# Side-chain replacements in a minibinder for an HTH cro/C1-type protein

The target is an HTH cro/C1-type domain-containing protein from Bacteroidota.

Target sequence: MIIYNFKKLLKIKGIERPYTYFVKAGFSASFATKVSNNRVRRLELKEIERLCLLFRCTPNDFYEWIPSNDEALDTTHPLNKIKKSERIVNITKLINDIPINKLEEIEKLIAENLKEDL

Starting binder sequence: SERIAELADDINEVLDELEEYLSEDDIERLFDRFFEIIERYAGNEEEMEIRLSEFLDFLKEILANQ

Modelled complex:
């Protein structure tokens, strides 16, 4: 089964007030409510594009695959790339653990990685 | 509007706190009322703002009684 997971995406991006975030981005209150609560049943192609541009992501970043027991045995299936994961990377917590004297070096590494993206 | 979006974020935060005390069915009913306000008063921002503010006060009262 494939599901939407915008709550996970919002947590990864550190967005704690998603309704304000979406309305400032030009979405309606109805759309913002549905996306923020994972109550989206359908997305139009334009809505998918707008969300991808806003979050700097691809559609695969808000779809998750929940395999059946039999489907989980096929580790070569391409859907495994979007398999549901319970672990959420908490970048804020990681940054808080960085020693202050290393922050400039970490900033440089982040900047270099953004330049080298495909 | 930004005022409506701030009310919606405030409502969601109180609903998140209420999840610790209320059943899944009660939480789902509260979310359905929240959605109903957004959809019913779409296009009437003054009325939506009033109704969301009233709903937020209602939720805060429920939380205070836990």
């Amino acid at each position: 089964m494939i599901i939407y997971n915008f709550k996970k995406l919002l947590k990864i991006k550190g967005i704690e007030r998603p309704y304000t975030y979406f309305v400032k981005a030009g979405f309606s209150a109805s759309f913002a409510t549905k996306v923020s609560n994972n109550r989206v049943r359908r997305l139009e192609l334009k809505e998918i594009e707008r969300l991808c541009l806003l979050f700097r992501c691809t559609p695969n970043d808000f779809y998750e695959w929940i395999p059946s027991n039999d489907e989980a045995l096929d580790t070569t299936h391409p859907l495994n790339k979007i398999k549901k994961s319970e672990r959420i990377v908490n970048i804020t917590k990681l940054i808080n653990d960085i020693p202050i004297n290393k922050l400039e070096e970490i900033e440089k590494l982040i900047a270099e990685n953004l330049k080298e993206d495909l | 509007s930004e005022r409506i979006a701030e009310l919606a974020d405030d409502i969601n935060e109180v609903l998140d706190e209420l999840e610790e005390y209320l059943s899944e069915d009660d939480i789902e009913r509260l979310f359905d009322r929240f959605f109903e306000i957004i959809e019913r008063y779409a296009g009437n921002e003054e009325e939506m703002e009033i109704r969301l503010s009233e709903f937020l006060d209602f939720l805060k009262e429920i939380l205070a009684n836990q």

All structures and outcomes here come from computation, not from measurement.

## E2F + D9L + D32E

True or false: E2F + D9L + D32E would boost the starting binder's predicted affinity.

Prediction: False; computed affinity goes down. In the starting binder, D9 and D32 form salt bridges with target R17 and R39 respectively, while E2 grazes target K24. The variant cannot be placed reliably on the target. Losing the charge at position 9 is a plausible cause, but the replacements are not separated here.

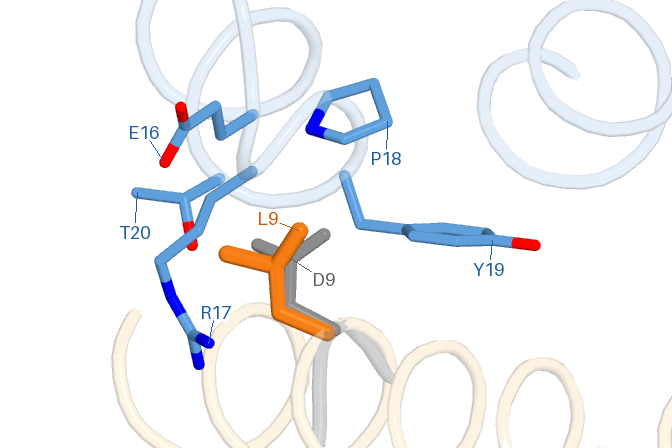
D9L, with the variant laid onto the earlier pose near target R17, Y19 and T20, shows the old side chain in gray, the new in orange and target residues in blue. These views use one predicted model apiece and draw its polar contacts as dashes; some don't hold up in repeat predictions, and the text doesn't count them.

## D9L

Would you keep the variant with D9L alone, or drop it?

Prediction: Drop it; modelled binding suffers, and again no dependable pose emerges. From helix 1, binder D9 pairs with target R17 and hydrogen-bonds to the T20 side chain and the backbone of Y19 and T20. Leucine is similar in size but can make none of these polar bonds, which probably explains the loss.

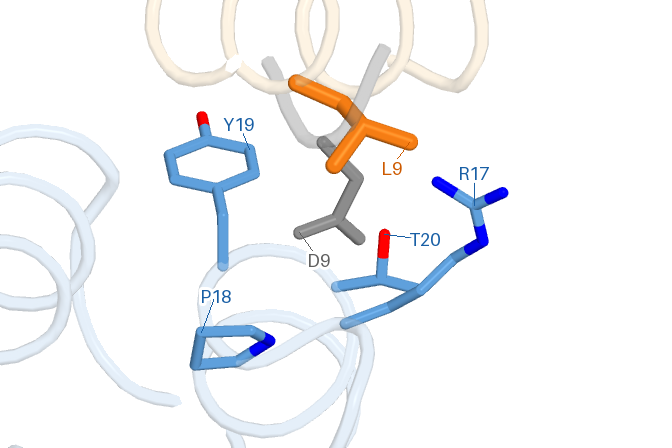
D9L is shown beside target R17, P18, Y19 and T20.

## E6S

Would you expect E6S to destabilise the binder–target complex?

Prediction: No, stability likely stays the same. Binder E6, in helix 1, hydrogen-bonds to target R17 through its backbone. Serine preserves that bond and adds another to R17 without evident benefit, so the starting design stays in place.

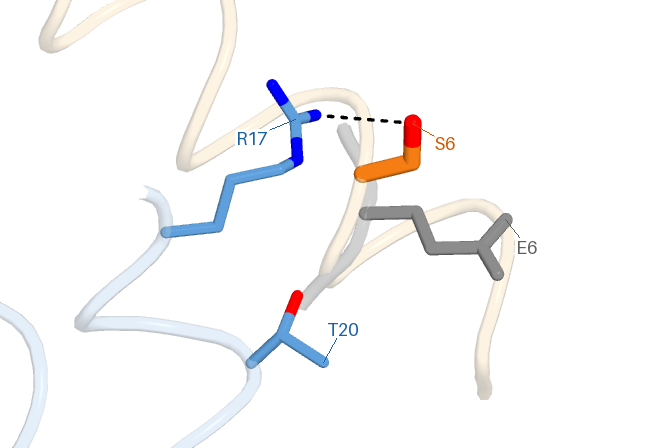
E6S is shown with target R17 and T20.

## I27A + F31Y + I38V

Before I27A + F31Y + I38V goes on the order sheet, is it expected to hurt binding?

Prediction: No, it is essentially neutral. All three sit in binder helix 2. Position 27 has no lasting target contact with either side chain, position 31 trades packing against target N37 for R39, and position 38 still rests on target A29. The set is not carried forward.

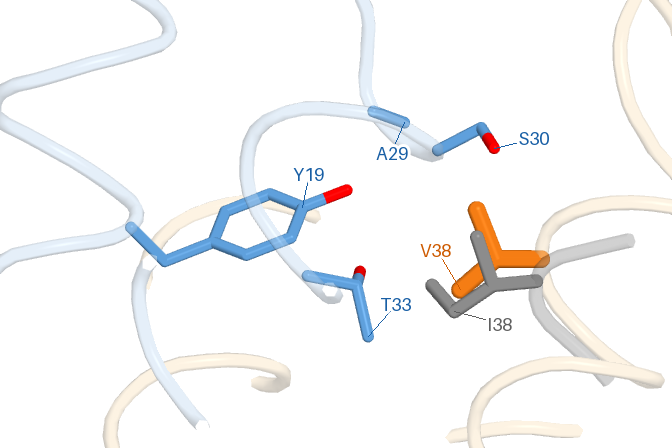
I38V is shown near target Y19, A29, S30 and T33.

## E2Q + A8W + F31T

Should E2Q + A8W + F31T be expected to bind worse than the best design so far?

Prediction: Yes, worse. Beforehand, binder E2 brushes target K24, A8 lies against target Y19, and F31 against target N37. Afterwards the pose is too uncertain to read. Tryptophan may be too bulky for the space alanine occupies, though losing the ring at position 31 could also matter.

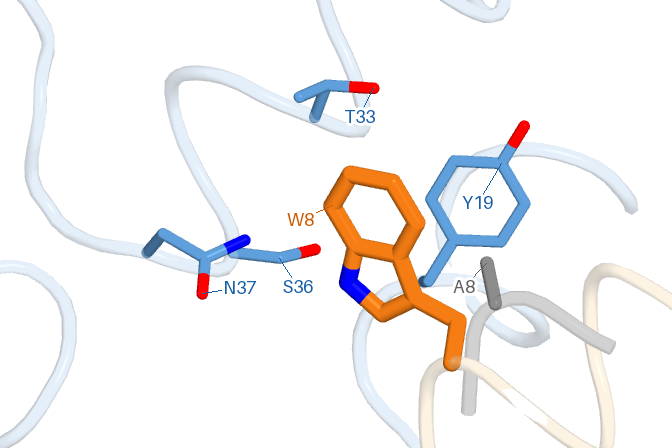
A8W is shown among target Y19, T33, S36 and N37.

## M48F

Is M48F bad news for predicted binding?

Prediction: No, it is good news. Binder M48, in helix 3, makes no steady contact with the target, and phenylalanine only grazes target Y19. Elsewhere, binder E19 gains a salt bridge to target R39, and binder I38 gains packing against target T33. The benefit may therefore be indirect, with the ring adjusting how the helices sit. M48F is carried forward.

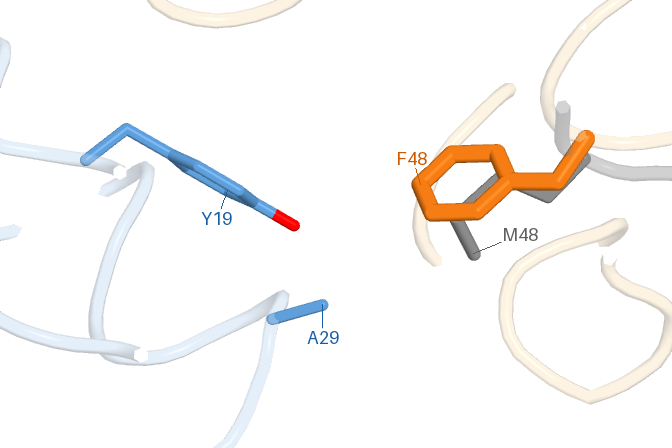
M48F is shown with target Y19 and A29.

## I38V

True or false: adding I38V to the M48F design would raise its predicted affinity.

Prediction: True, computed affinity goes up by a large margin. Both side chains at binder position 38 pack against target A29, S30 and T33, so the contacts do not explain the gain. Valine, one carbon smaller, may fit this target helix more comfortably. The earlier neutral set also contained I38V, so its value seems to depend on the surrounding sequence. The best design so far is now M48F + I38V.

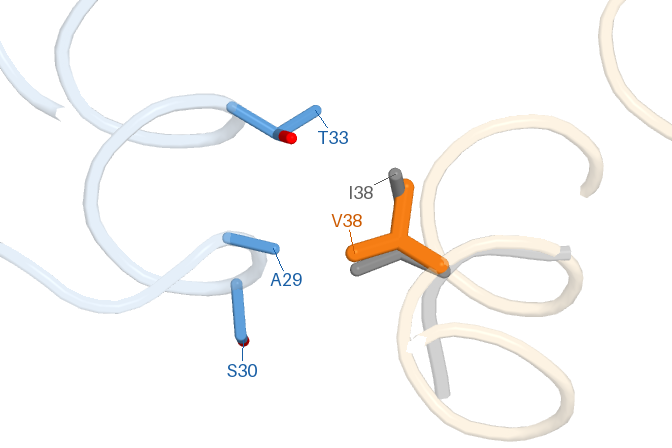
I38V is shown against target A29, S30 and T33.

## F34L

Would you keep the F34L variant or drop it?

Prediction: Either way; modelled binding hardly shifts. In the best design so far, F34 of helix 2 leans on target T33, and leucine does likewise, suggesting that the ring is dispensable. Binder N12 picks up contacts with target S36 and N37, to no net advantage. F34 stays.

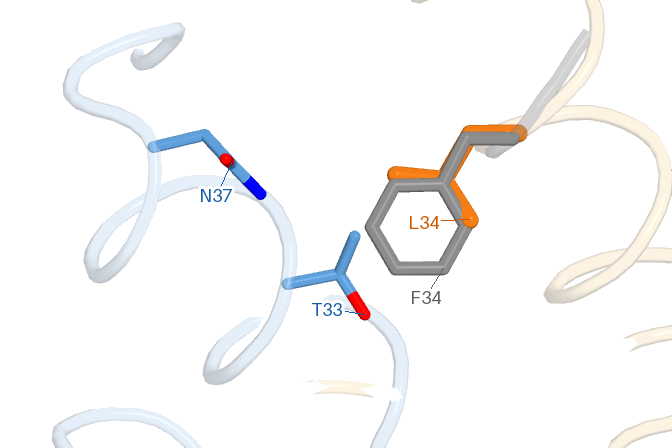
F34L is shown beside target T33 and N37.

## A8H + D16E + F34L

Would you expect A8H + D16E + F34L to destabilise the complex?

Prediction: Yes, the complex is likely destabilised. Binder H8 still touches target Y19 and adds packing and a hydrogen bond to T33. Binder L34 stays on target T33, and binder N12 gains a hydrogen bond to target S36. However, the salt bridges from binder positions 16 and 9 to target K7 and R17 disappear, as does binder V38's contact with target S30. Since F34L alone is neutral, suspicion falls on A8H, D16E or the combination.

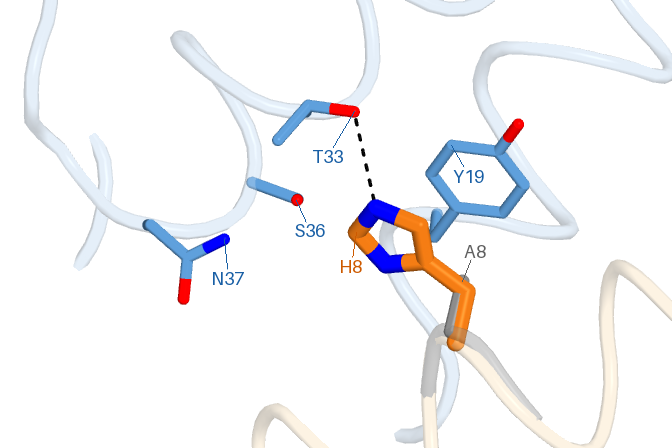
A8H is shown among target Y19, T33, S36 and N37.

## E39D

Before E39D is ordered, is it predicted to hurt binding?

Prediction: No, it is essentially neutral. Binder E39, in helix 2, forms a salt bridge with target K34, whereas the shorter aspartate hydrogen-bonds to target S30. Either the exchange is even or neither contact contributes much. E39 is retained.

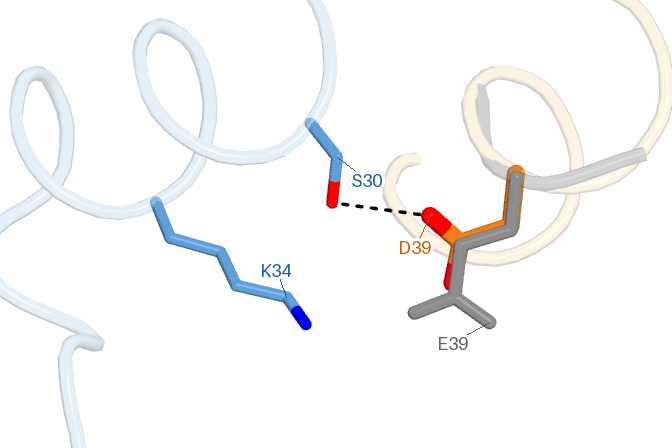
E39D is shown with target S30 and K34.

## F35E

In deciding which designs to keep, should we expect F35E to bind worse than the best design so far?

Prediction: No, about the same. Binder F35, in helix 2, lies across target T33, K34 and R39. Glutamate gives up T33 but keeps the other contacts and forms a salt bridge with R39. That arginine also swaps binder E19 for D32 as a partner. Charge pairing seems to make up for the lost ring, and F35 stays.

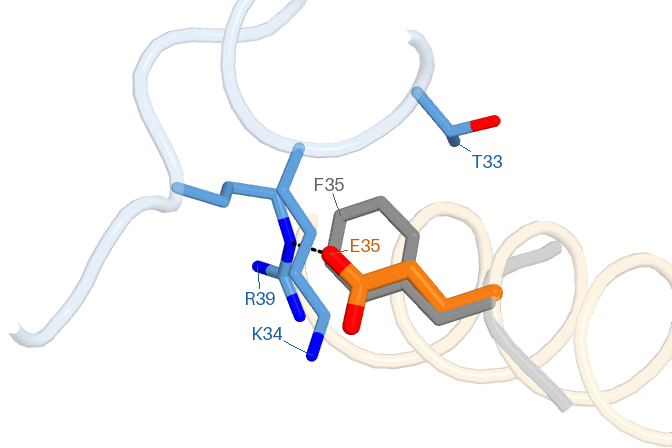
F35E is shown beside target T33, K34 and R39.

## A8H + F31Y + S53A

Is A8H + F31Y + S53A bad news for modelled binding?

Prediction: Yes, very bad news. Binder H8 again reaches target T33, Y31 keeps phenylalanine's contacts with target N37 and R39, and position 53 in helix 3 remains without a steady partner. Binder E2 and E28 gain salt bridges to target R17 and R41 respectively. Yet binder A5 comes away from target Y19 and T20, and binder E6 loses its backbone bond to target R17. A larger residue at position 8 may displace helix 1. That would fit every variant enlarging it, although none tests it alone.

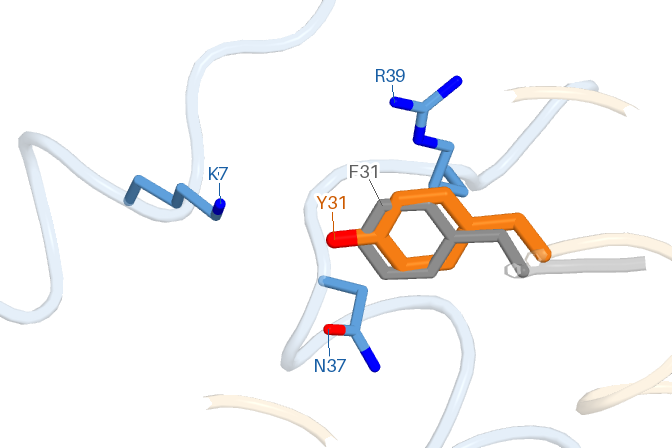
F31Y is shown near target K7, N37 and R39.

## N12S + D16E + F31Y

True or false: N12S + D16E + F31Y would boost predicted affinity.

Prediction: True, computed affinity goes up. Before and after, binder position 12 hydrogen-bonds to target N37, position 16 pairs with target K7, and position 31 packs against target N37 and R39. These unchanged partners do not explain the gain, and no single replacement can take the credit. All three are carried forward. D16E and F31Y each appear earlier in a losing set with A8H, which adds to the suspicion of that histidine.

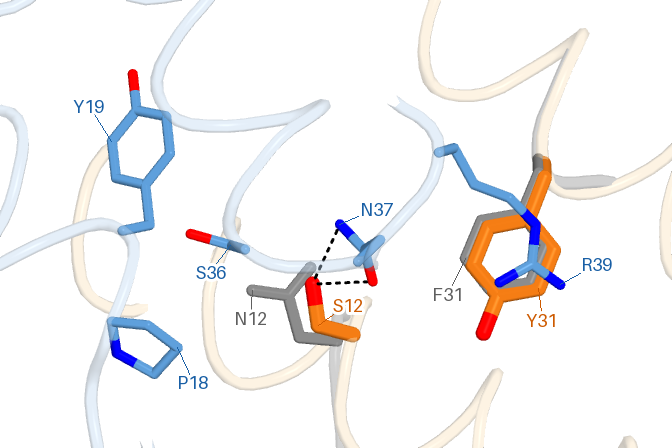
F31Y and N12S are shown with target P18, Y19, S36, N37 and R39.

## E39K

Would you keep or drop the E39K variant?

Prediction: Either way; expected binding stays level. In the best design so far, binder E39 only skims target S30 and K34, and lysine finds no lasting partner. With both shortening and charge reversal tolerated, this position appears to contribute little. E39 remains.

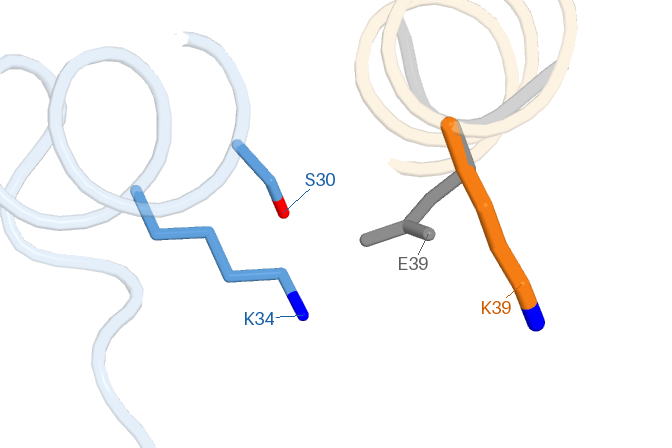
E39K is shown near target S30 and K34.

## A5M

Would you expect A5M to make the complex less stable?

Prediction: No, stability is likely unchanged. Binder A5, in helix 1, sits against target Y19 and T20, and methionine extends that contact to V23 and K24. The cost of ordering a flexible side chain may offset the extra packing. A5M is not adopted.

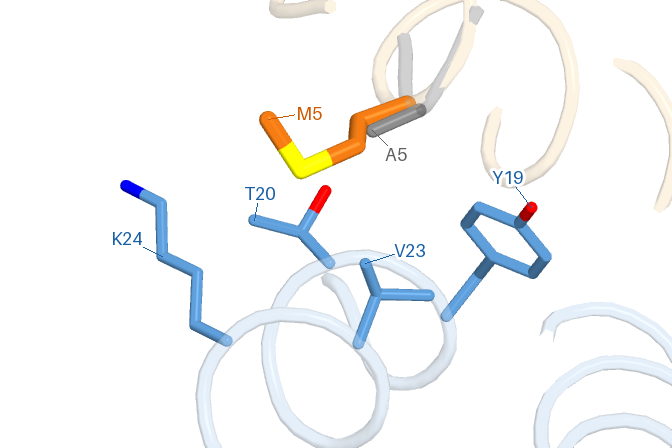
A5M is shown alongside target Y19, T20, V23 and K24.

## E6H + D9N + E13Y

Before E6H + D9N + E13Y joins the order sheet, is it expected to hurt binding?

Prediction: Yes, modelled binding suffers greatly. Binder H6 loses the backbone bond to target R17. Binder N9 still touches R17 but lacks aspartate's salt bridge and its hydrogen bonds to target Y19 and T20. Binder Y13 exchanges a salt bridge with R17 for a hydrogen bond to the backbone of target E16. Binder D10 also lets go of target R17, and binder A5 of target T20. Stripping negative charge from around the arginine probably undoes this network, though each replacement's share is unknown.

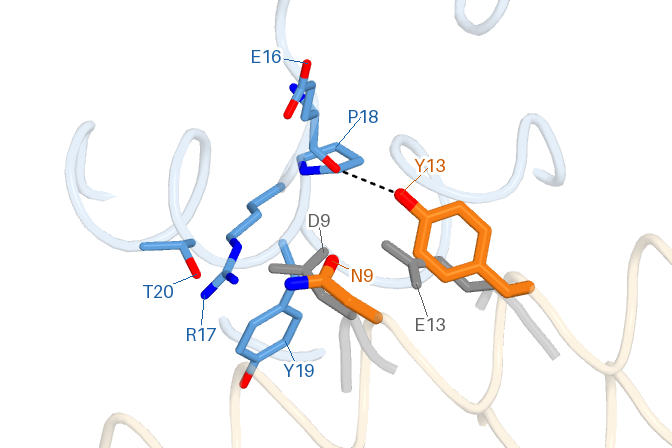
D9N and E13Y are shown with target E16, R17, P18, Y19 and T20.

## The resulting design and what the target wants

The best design overall carries N12S + D16E + F31Y + I38V + M48F and is predicted to bind far better than the start.

Final sequence: SERIAELADDISEVLEELEEYLSEDDIERLYDRFFEIVERYAGNEEEFEIRLSEFLDFLKEILANQ

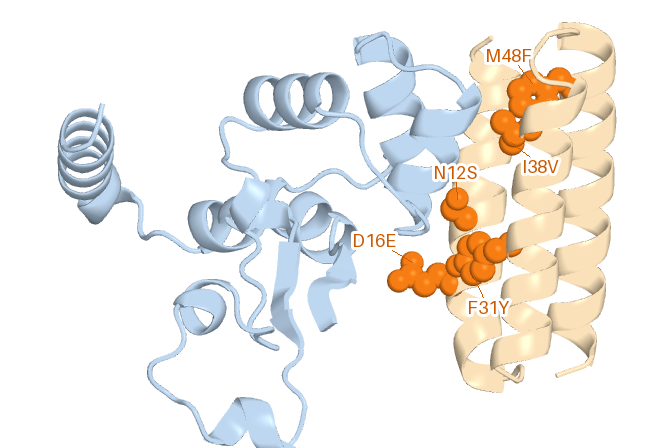
The whole final complex is shown with the target in pale blue, the binder in pale orange and side chains that differ from the start as orange spheres.

The predictions favor an acidic face on binder helix 1. At its centre, D9 joins D10 and E13 around target R17 while hydrogen-bonding to target Y19 and T20. Binder A5 and A8 rest on target Y19, with room for methionine at position 5. Further along, a small polar S12 bonds to target N37, and binder E16 and E19 pair with target K7 and R39.

On binder helix 2, they favor a compact valine at 38 against target A29, S30 and T33, a hydrophobic residue at 34, and an aromatic ring at 31 against target N37 and R39. Position 35 accepts phenylalanine or glutamate, and binder E28 offers target R39 another acid. In helix 3, phenylalanine is preferred to methionine at 48 despite little direct contact.

The predictions argue against replacing binder D9 or removing the acids around it together and, less certainly, against bulky residues at position 8. Extra contacts at binder positions 5 and 6 bring no predicted gain in themselves.